# Substitutions in a minibinder against the B5 domain of phenylalanine–tRNA ligase

The target was the B5 domain of the phenylalanine–tRNA ligase beta subunit from Porphyromonas gingivalis.

Target sequence: LKPHLISLSFEKVNSVIGRTIEPEMVRSILNSLEIRISKEEDGVMTLEVPRYRTDVTRDVDVIEEIMRIYGYNQVEL

Starting binder sequence: NQALLDEAEIEMVALFTRILTYEQILEALGPGGPKAAVRHHQRELRETKRAHGRVKRRVRRLAAIVAAEAQ

The predicted pose of the binder on its target:
Amino acid sequence: LKPHLISLSFEKVNSVIGRTIEPEMVRSILNSLEIRISKEEDGVMTLEVPRYRTDVTRDVDVIEEIMRIYGYNQVEL
Amino acid sequence: NQALLDEAEIEMVALFTRILTYEQILEALGPGGPKAAVRHHQRELRETKRAHGRVKRRVRRLAAIVAAEAQ
């Protein structure tokens, strides 16, 4: 089966979330989601998203999943 | 169209953050929480989820346009 490939930069993760997240934390979160990082180059990750995650098709979809796990539930209104 | 896509992505994530916040508030209130407060946050959650869905679809349309322009 072919996974879904998504390019995502660490910079965009931090920018969109509005907080700097340690790269090892980002990698750990992606691993827990069963998203494999097949390549990292110049701060950009190539992500292999399992095909059963039909709801995760763009980099911002991945960022939302990162937010959920990171515990962003304490974000100020 | 890239600027529009960037703006839509920011809006999408902002709405998602609100969804998470409303879900946490409802969890904290619990089923026995004040009925008016529970109903209020349930309504806000439903409305925010609908808005998020609309913006997410807009993001997908804009992303397709931007990708086509890069060809």

All structures were computed, and every effect on binding is a prediction drawn from them rather than a measurement.

## 1. Position 10

Arginine in place of Ile10, in the binder's first helix, left predicted binding essentially unchanged. Neither version docked reliably, so no contacts could be compared, and the starting design remained the incumbent.

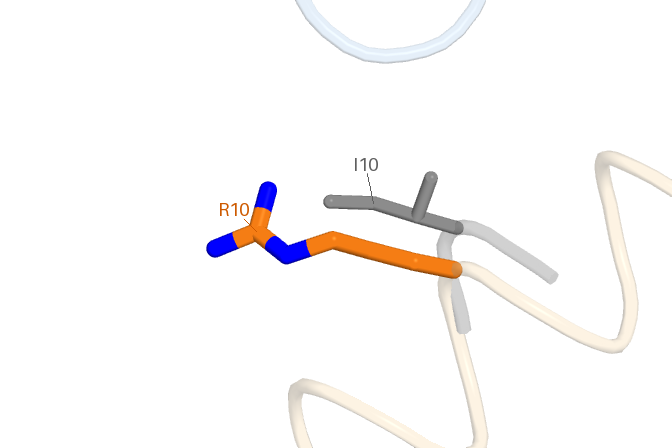
Arginine in place of Ile10, with no target residue near enough to draw; close-ups show old side chains in gray, new ones in orange and target residues in blue. Dashes in these pictures mark polar contacts in a single prediction; only those that persist from model to model count as bonds in the text.

## 2. Position 21

Leucine in place of Thr21, further along the same helix, was predicted to be harmless but brought no gain. The binder still lacked a dependable placement on the target, and threonine was kept.

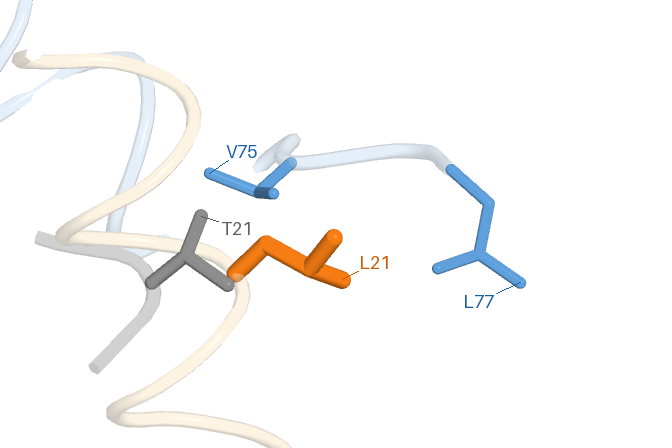
Leucine in place of Thr21, with target Val75 and Leu77.

## 3. Position 16

With leucine in place of Phe16 in the first helix, the modelled interface improved, and this design became the incumbent. The previously unsettled binder now took a defined position, with Leu16 against target Glu64, Met67 and Arg68. The smaller aliphatic group may have fitted more easily among the hydrocarbon portions of these long side chains.

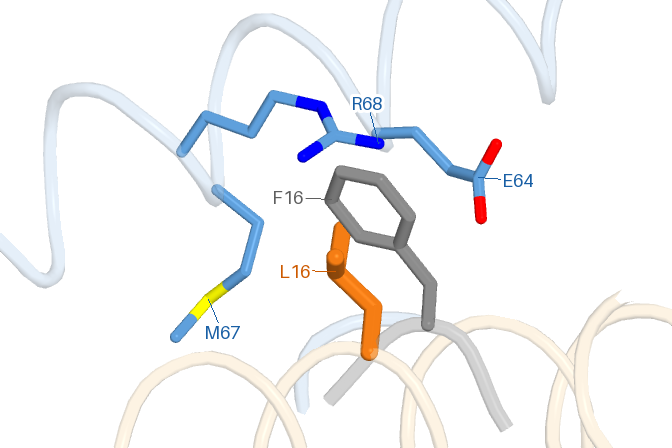
Leucine in place of Phe16, with target Glu64, Met67 and Arg68.

## 4. Positions 10, 24 and 37

This round combined arginine in place of Ile10, lysine in place of Gln24 and glutamate in place of Ala37. Predicted binding was stronger, and all three were carried forward.

Gln24, in the first helix, had only grazed target Gly71, Tyr72 and Val75. Lys24 hydrogen-bonded to the backbone of Tyr72 and Val75 and rested against both and Leu77, as suits a long hydrocarbon chain tipped with a donor. Arg10, like isoleucine, merely brushed target Ser15 and Val16, while position 37, in the second helix, made no lasting contact in either form. Although the visible change centred on Lys24, the round did not isolate any substitution.

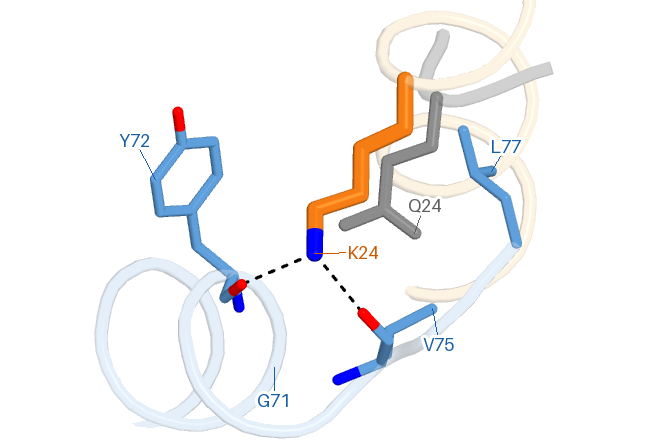
Lysine in place of Gln24, with target Gly71, Tyr72, Val75 and Leu77.

## 5. Position 16

Phenylalanine in place of Leu16 was predicted to diminish binding greatly, and leucine stayed. The ring still met target Met67 and Arg68 but not Glu64. Binder Met12 lost target Val60 and Glu64, and binder Thr17 lost Met67, while binder Leu20 gained target Gly71, Tyr72 and Val75. In this background, the ring appeared to shift how the helix lay.

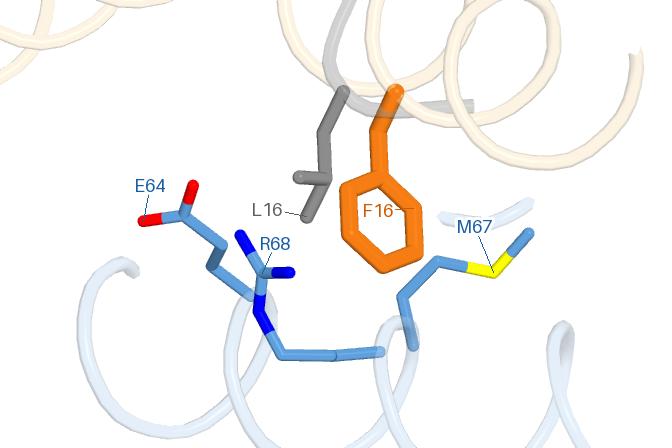
Phenylalanine in place of Leu16, with target Glu64, Met67 and Arg68.

## 6. Position 56

With tyrosine in place of Lys56 in the second helix, the modelled interface deteriorated sharply, and the incumbent stood. Lysine's salt bridges to target Asp61 and Glu64 gave way to a hydrogen bond with Asp61. Binder Val13 lost target Ile17, although binder Arg10 and Arg60 gained packing against Val16 and Arg58, respectively. A bulky, neutral ring may be a poor match for this charged patch.

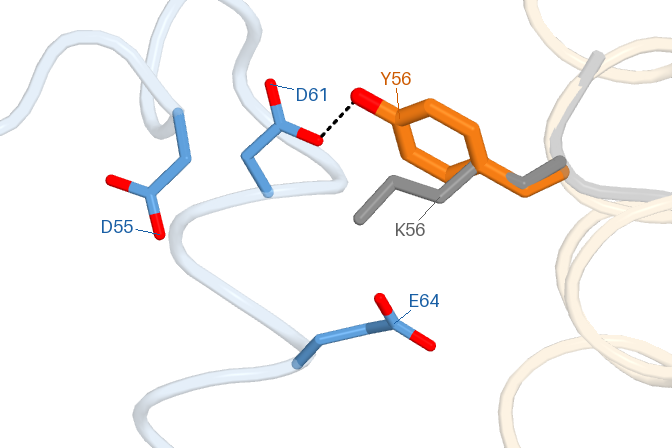
Tyrosine in place of Lys56, with target Asp55, Asp61 and Glu64.

## 7. Position 16

The binder with glutamine in place of Leu16 was predicted to bind far more weakly and was discarded. Leucine's packing against target Glu64, Met67 and Arg68 gave way to an uncertain placement, suggesting that a polar amide could not stand in for a hydrophobic group here.

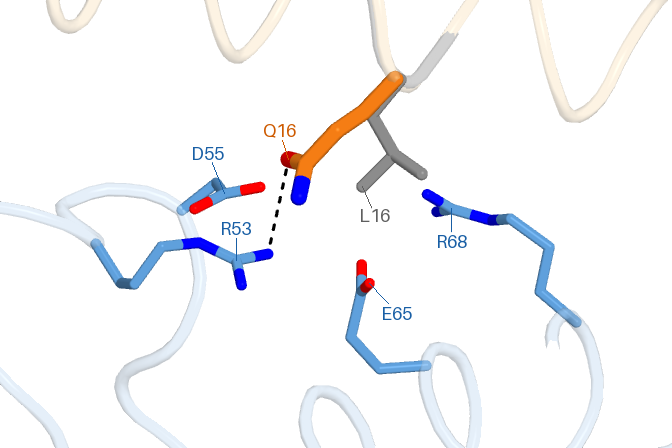
Glutamine in place of Leu16, with the old binder overlaid on the new pose near target Arg53, Asp55, Glu65 and Arg68.

## 8. Positions 9, 12 and 52

Phenylalanine in place of Glu9, asparagine in place of Met12 and methionine in place of His52 were together predicted to be very harmful, and none was kept. In the first helix, Glu9 had formed a salt bridge with target Lys12, and Met12 had lain against Val60 and Glu64. His52, in the second, had hydrogen-bonded to Glu64. The variant did not dock reliably, and the loss of any of these interactions could have contributed.

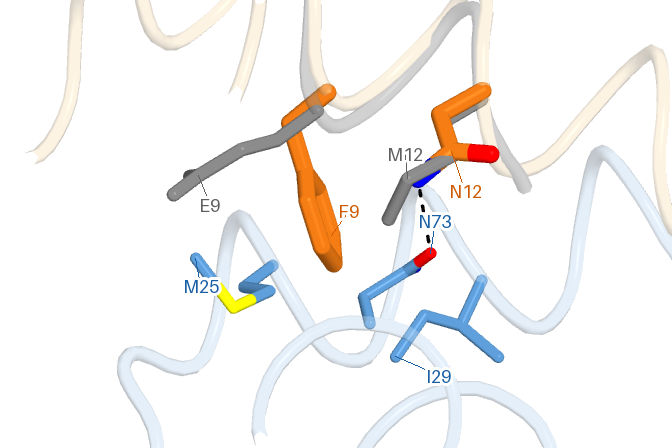
Phenylalanine in place of Glu9 and asparagine in place of Met12, with the old binder overlaid on the new pose near target Met25, Ile29 and Asn73.

## 9. Positions 9, 10 and 12

The first helix received tryptophan in place of Glu9, methionine in place of Arg10 and tyrosine in place of Met12. Predicted binding was much weaker, so the incumbent was retained. No trustworthy arrangement emerged. Removing the charge paired with target Lys12, or crowding Val60 with large rings, might explain this, but neither could be separated from the loss of Arg10.

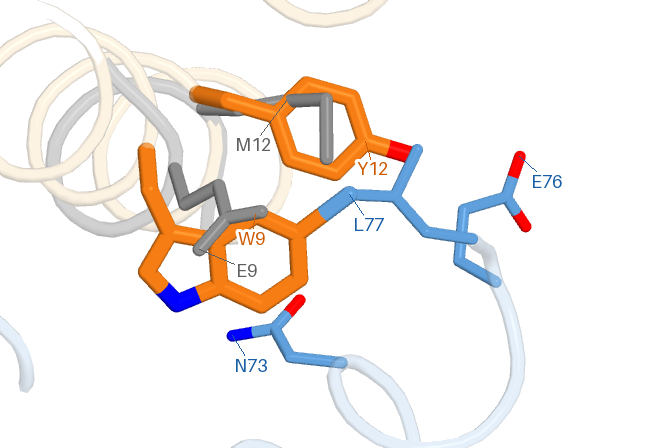
Tryptophan in place of Glu9 and tyrosine in place of Met12, with the old binder overlaid on the new pose near target Asn73, Glu76 and Leu77.

## 10. Position 56

Aspartate in place of Lys56 was predicted to boost binding and gave the new incumbent. The charge reversal exchanged salt bridges with target Asp61 and Glu64 for one with Arg58, in a target loop. Binder Arg10 and Arg60 gained packing against Val16 and Arg58, respectively, while binder Lys24 lost Leu77.

The same gains had accompanied tyrosine in round 6, so they were unlikely to be sufficient. The new salt bridge was a more plausible cause, perhaps because it also offset repulsion between binder Arg60 and target Arg58.

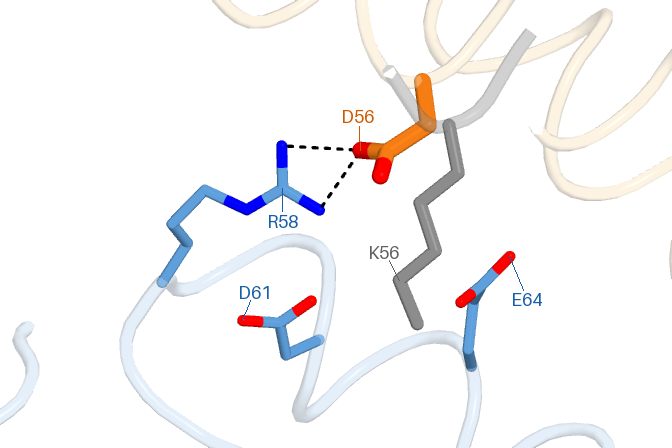
Aspartate in place of Lys56, with target Arg58, Asp61 and Glu64.

## 11. Positions 9, 17 and 21

With arginine in place of Glu9, tyrosine in place of Thr17 and valine in place of Thr21, the modelled interface deteriorated severely, and the set was dropped. The binder's position became uncertain. Arginine might have repelled target Lys12, the former partner of Glu9, and tyrosine might have been too large where Thr17 met Met67. Thr21 had only skimmed target Leu77, but the individual effects remained unresolved.

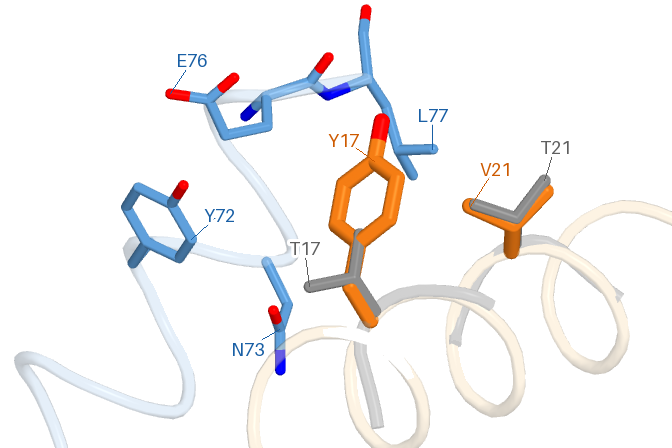
Tyrosine in place of Thr17 and valine in place of Thr21, with the old binder overlaid on the new pose near target Tyr72, Asn73, Glu76 and Leu77.

## 12. Positions 10, 56 and 60

A design carrying phenylalanine in place of Arg10, glutamate in place of Asp56 and aspartate in place of Arg60 was predicted to bind much more weakly and was not adopted. Arg10 had rested on target Ser15 and Val16, while both second-helix residues had engaged Arg58. Extra negative charge might seem suited to that arginine, yet the combination yielded no credible docking, leaving the cause open.

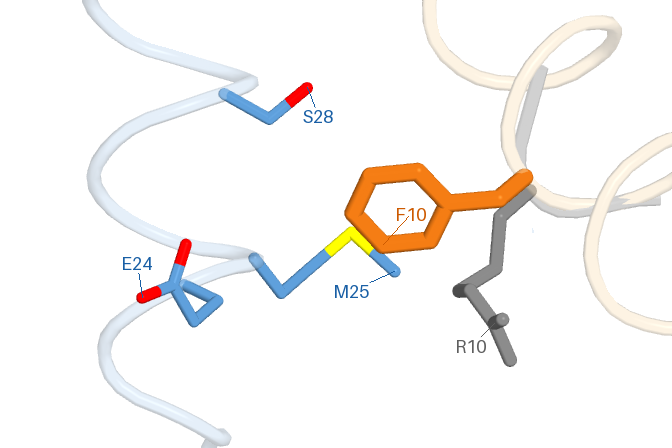
Phenylalanine in place of Arg10, with the old binder overlaid on the new pose near target Glu24, Met25 and Ser28.

## 13. Position 20

Valine in place of Leu20, in the first helix, was predicted to be harmful and was rejected. Leucine had lightly touched target Met67 and Arg68. Valine lay against Tyr72, and binder Ile25 and Ala28 reached target Leu77. These added contacts did not explain the decline, though valine's lower helix propensity may have mattered.

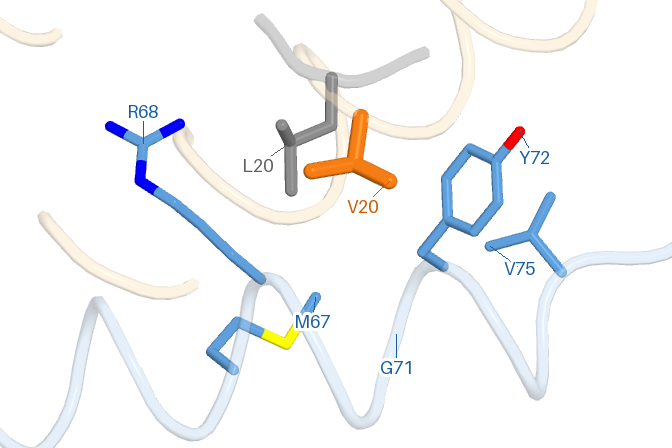
Valine in place of Leu20, with target Met67, Arg68, Gly71, Tyr72 and Val75.

## 14. Position 20

With tryptophan in place of Leu20, predicted binding was far weaker, and leucine again stayed. Its marginal contact with target Met67 and Arg68 did not appear to mean spare room: the variant had no settled placement, possibly because the indole ring was too bulky.

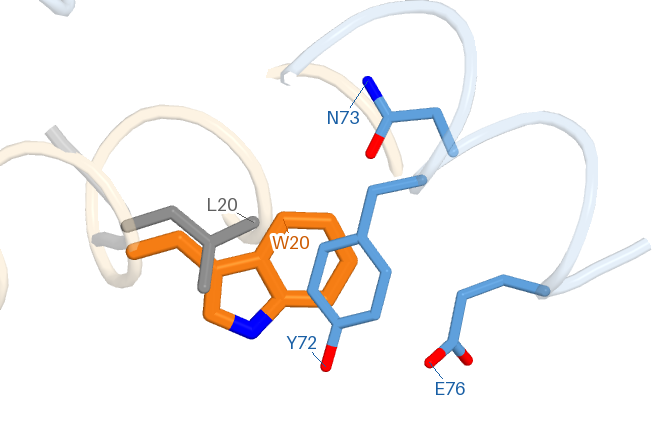
Tryptophan in place of Leu20, with the old binder overlaid on the new pose near target Tyr72, Asn73 and Glu76.

## 15. Position 16

Phenylalanine in place of Leu16, now alongside Asp56, left predicted binding about the same, and the incumbent was kept. The ring contacted target Glu64 and Arg68 but not Met67. Binder Arg10, Met12 and Val13 lost packing against Val16, Glu64 and Ile17, respectively. Only position 56 differed from round 5, so Asp56 may have made the ring tolerable, although the contacts did not show how.

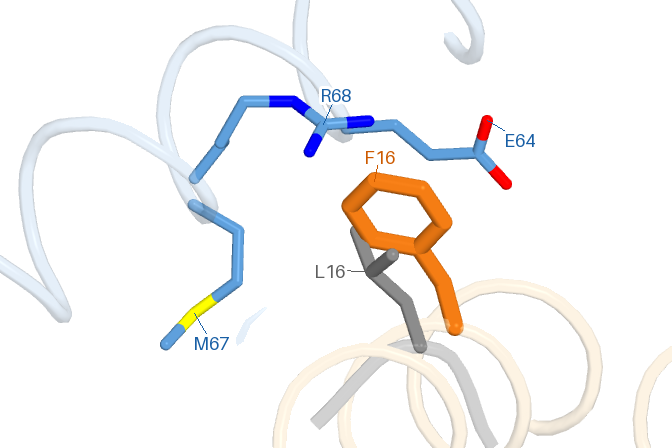
Phenylalanine in place of Leu16, with target Glu64, Met67 and Arg68.

## 16. Positions 12, 21 and 60

Lysine in place of Met12, leucine in place of Thr21 and glutamine in place of Arg60 were jointly predicted to diminish binding sharply and were set aside. The complex could no longer be modelled with confidence. A charge where methionine had covered target Val60 may have been costly, as may the loss of Arg60's packing against target Arg58.

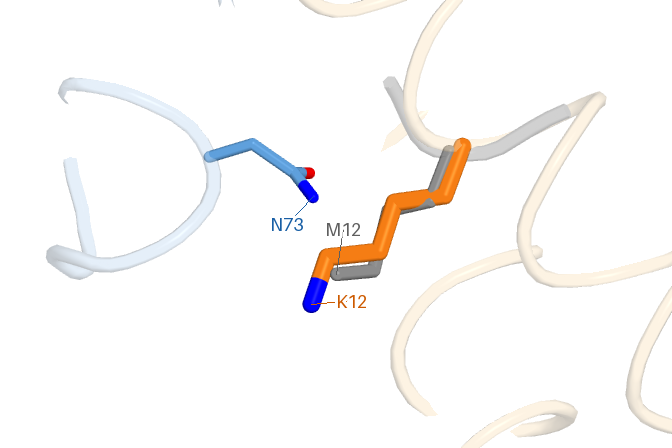
Lysine in place of Met12, with the old binder overlaid on the new pose near target Asn73.

## 17. Position 21

On its own, leucine in place of Thr21 was predicted to be harmless, though it did not displace the incumbent. Threonine had grazed target Leu77, and leucine made no persistent contact. This pointed to positions 12 or 60 as the likelier source of the preceding decline.

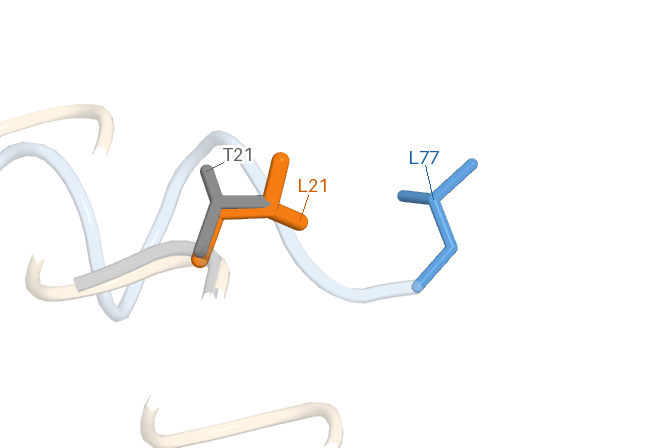
Leucine in place of Thr21, with target Leu77.

## 18. Position 10

With isoleucine in place of Arg10, the modelled interface deteriorated markedly, and arginine was retained. Packing against target Ser15 and Val16 dwindled to a slight touch, although binder Lys24 regained Leu77. Arginine's longer reach may explain its value here. The neutral result of round 1 suggested that this value depended on the rest of the interface.

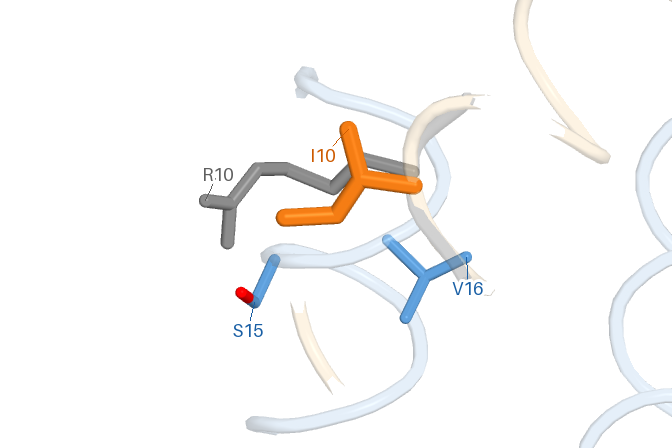
Isoleucine in place of Arg10, with target Ser15 and Val16.

## Final design and target preferences

The best design was the incumbent from round 10, which differed from the start by Arg10, Leu16, Lys24, Glu37 and Asp56. It was predicted to bind far more tightly than the starting design, with moderate confidence in the modelled interface.

Final binder sequence: NQALLDEAEREMVALLTRILTYEKILEALGPGGPKAEVRHHQRELRETKRAHGRVDRRVRRLAAIVAAEAQ

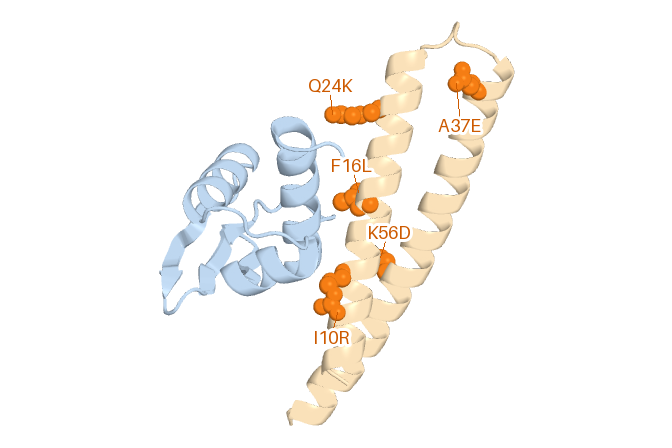
The final complex, with the target in pale blue, the binder in pale orange and side chains that differ from the start as orange spheres.

The predictions favored a largely hydrophobic face on the binder's first helix: Met12 against target Val60 and Glu64, Val13 against Val16, Ile17 and Met67, Leu16 against Glu64, Met67 and Arg68, and Thr17 against Met67. Leucine was the most dependable choice at positions 16 and 20.

Around that face, they favored polar and charged residues, notably a long arginine at position 10 reaching target Ser15 and Val16, and aspartate at position 56 pairing with target Arg58. Binder Glu9 paired with Lys12, His52 hydrogen-bonded to Glu64, and Arg60 lay against Arg58, but these positions were never changed alone, nor were 12, 17, 24 and 37. Position 13 went untested, while position 21 accepted threonine or leucine.

The predictions disfavored isoleucine at position 10 of the established interface, glutamine at 16, valine or tryptophan at 20, tyrosine at 56, and phenylalanine at 16 when paired with Lys56. Every combination that replaced Glu9 or Met12 was also predicted to bind far more weakly.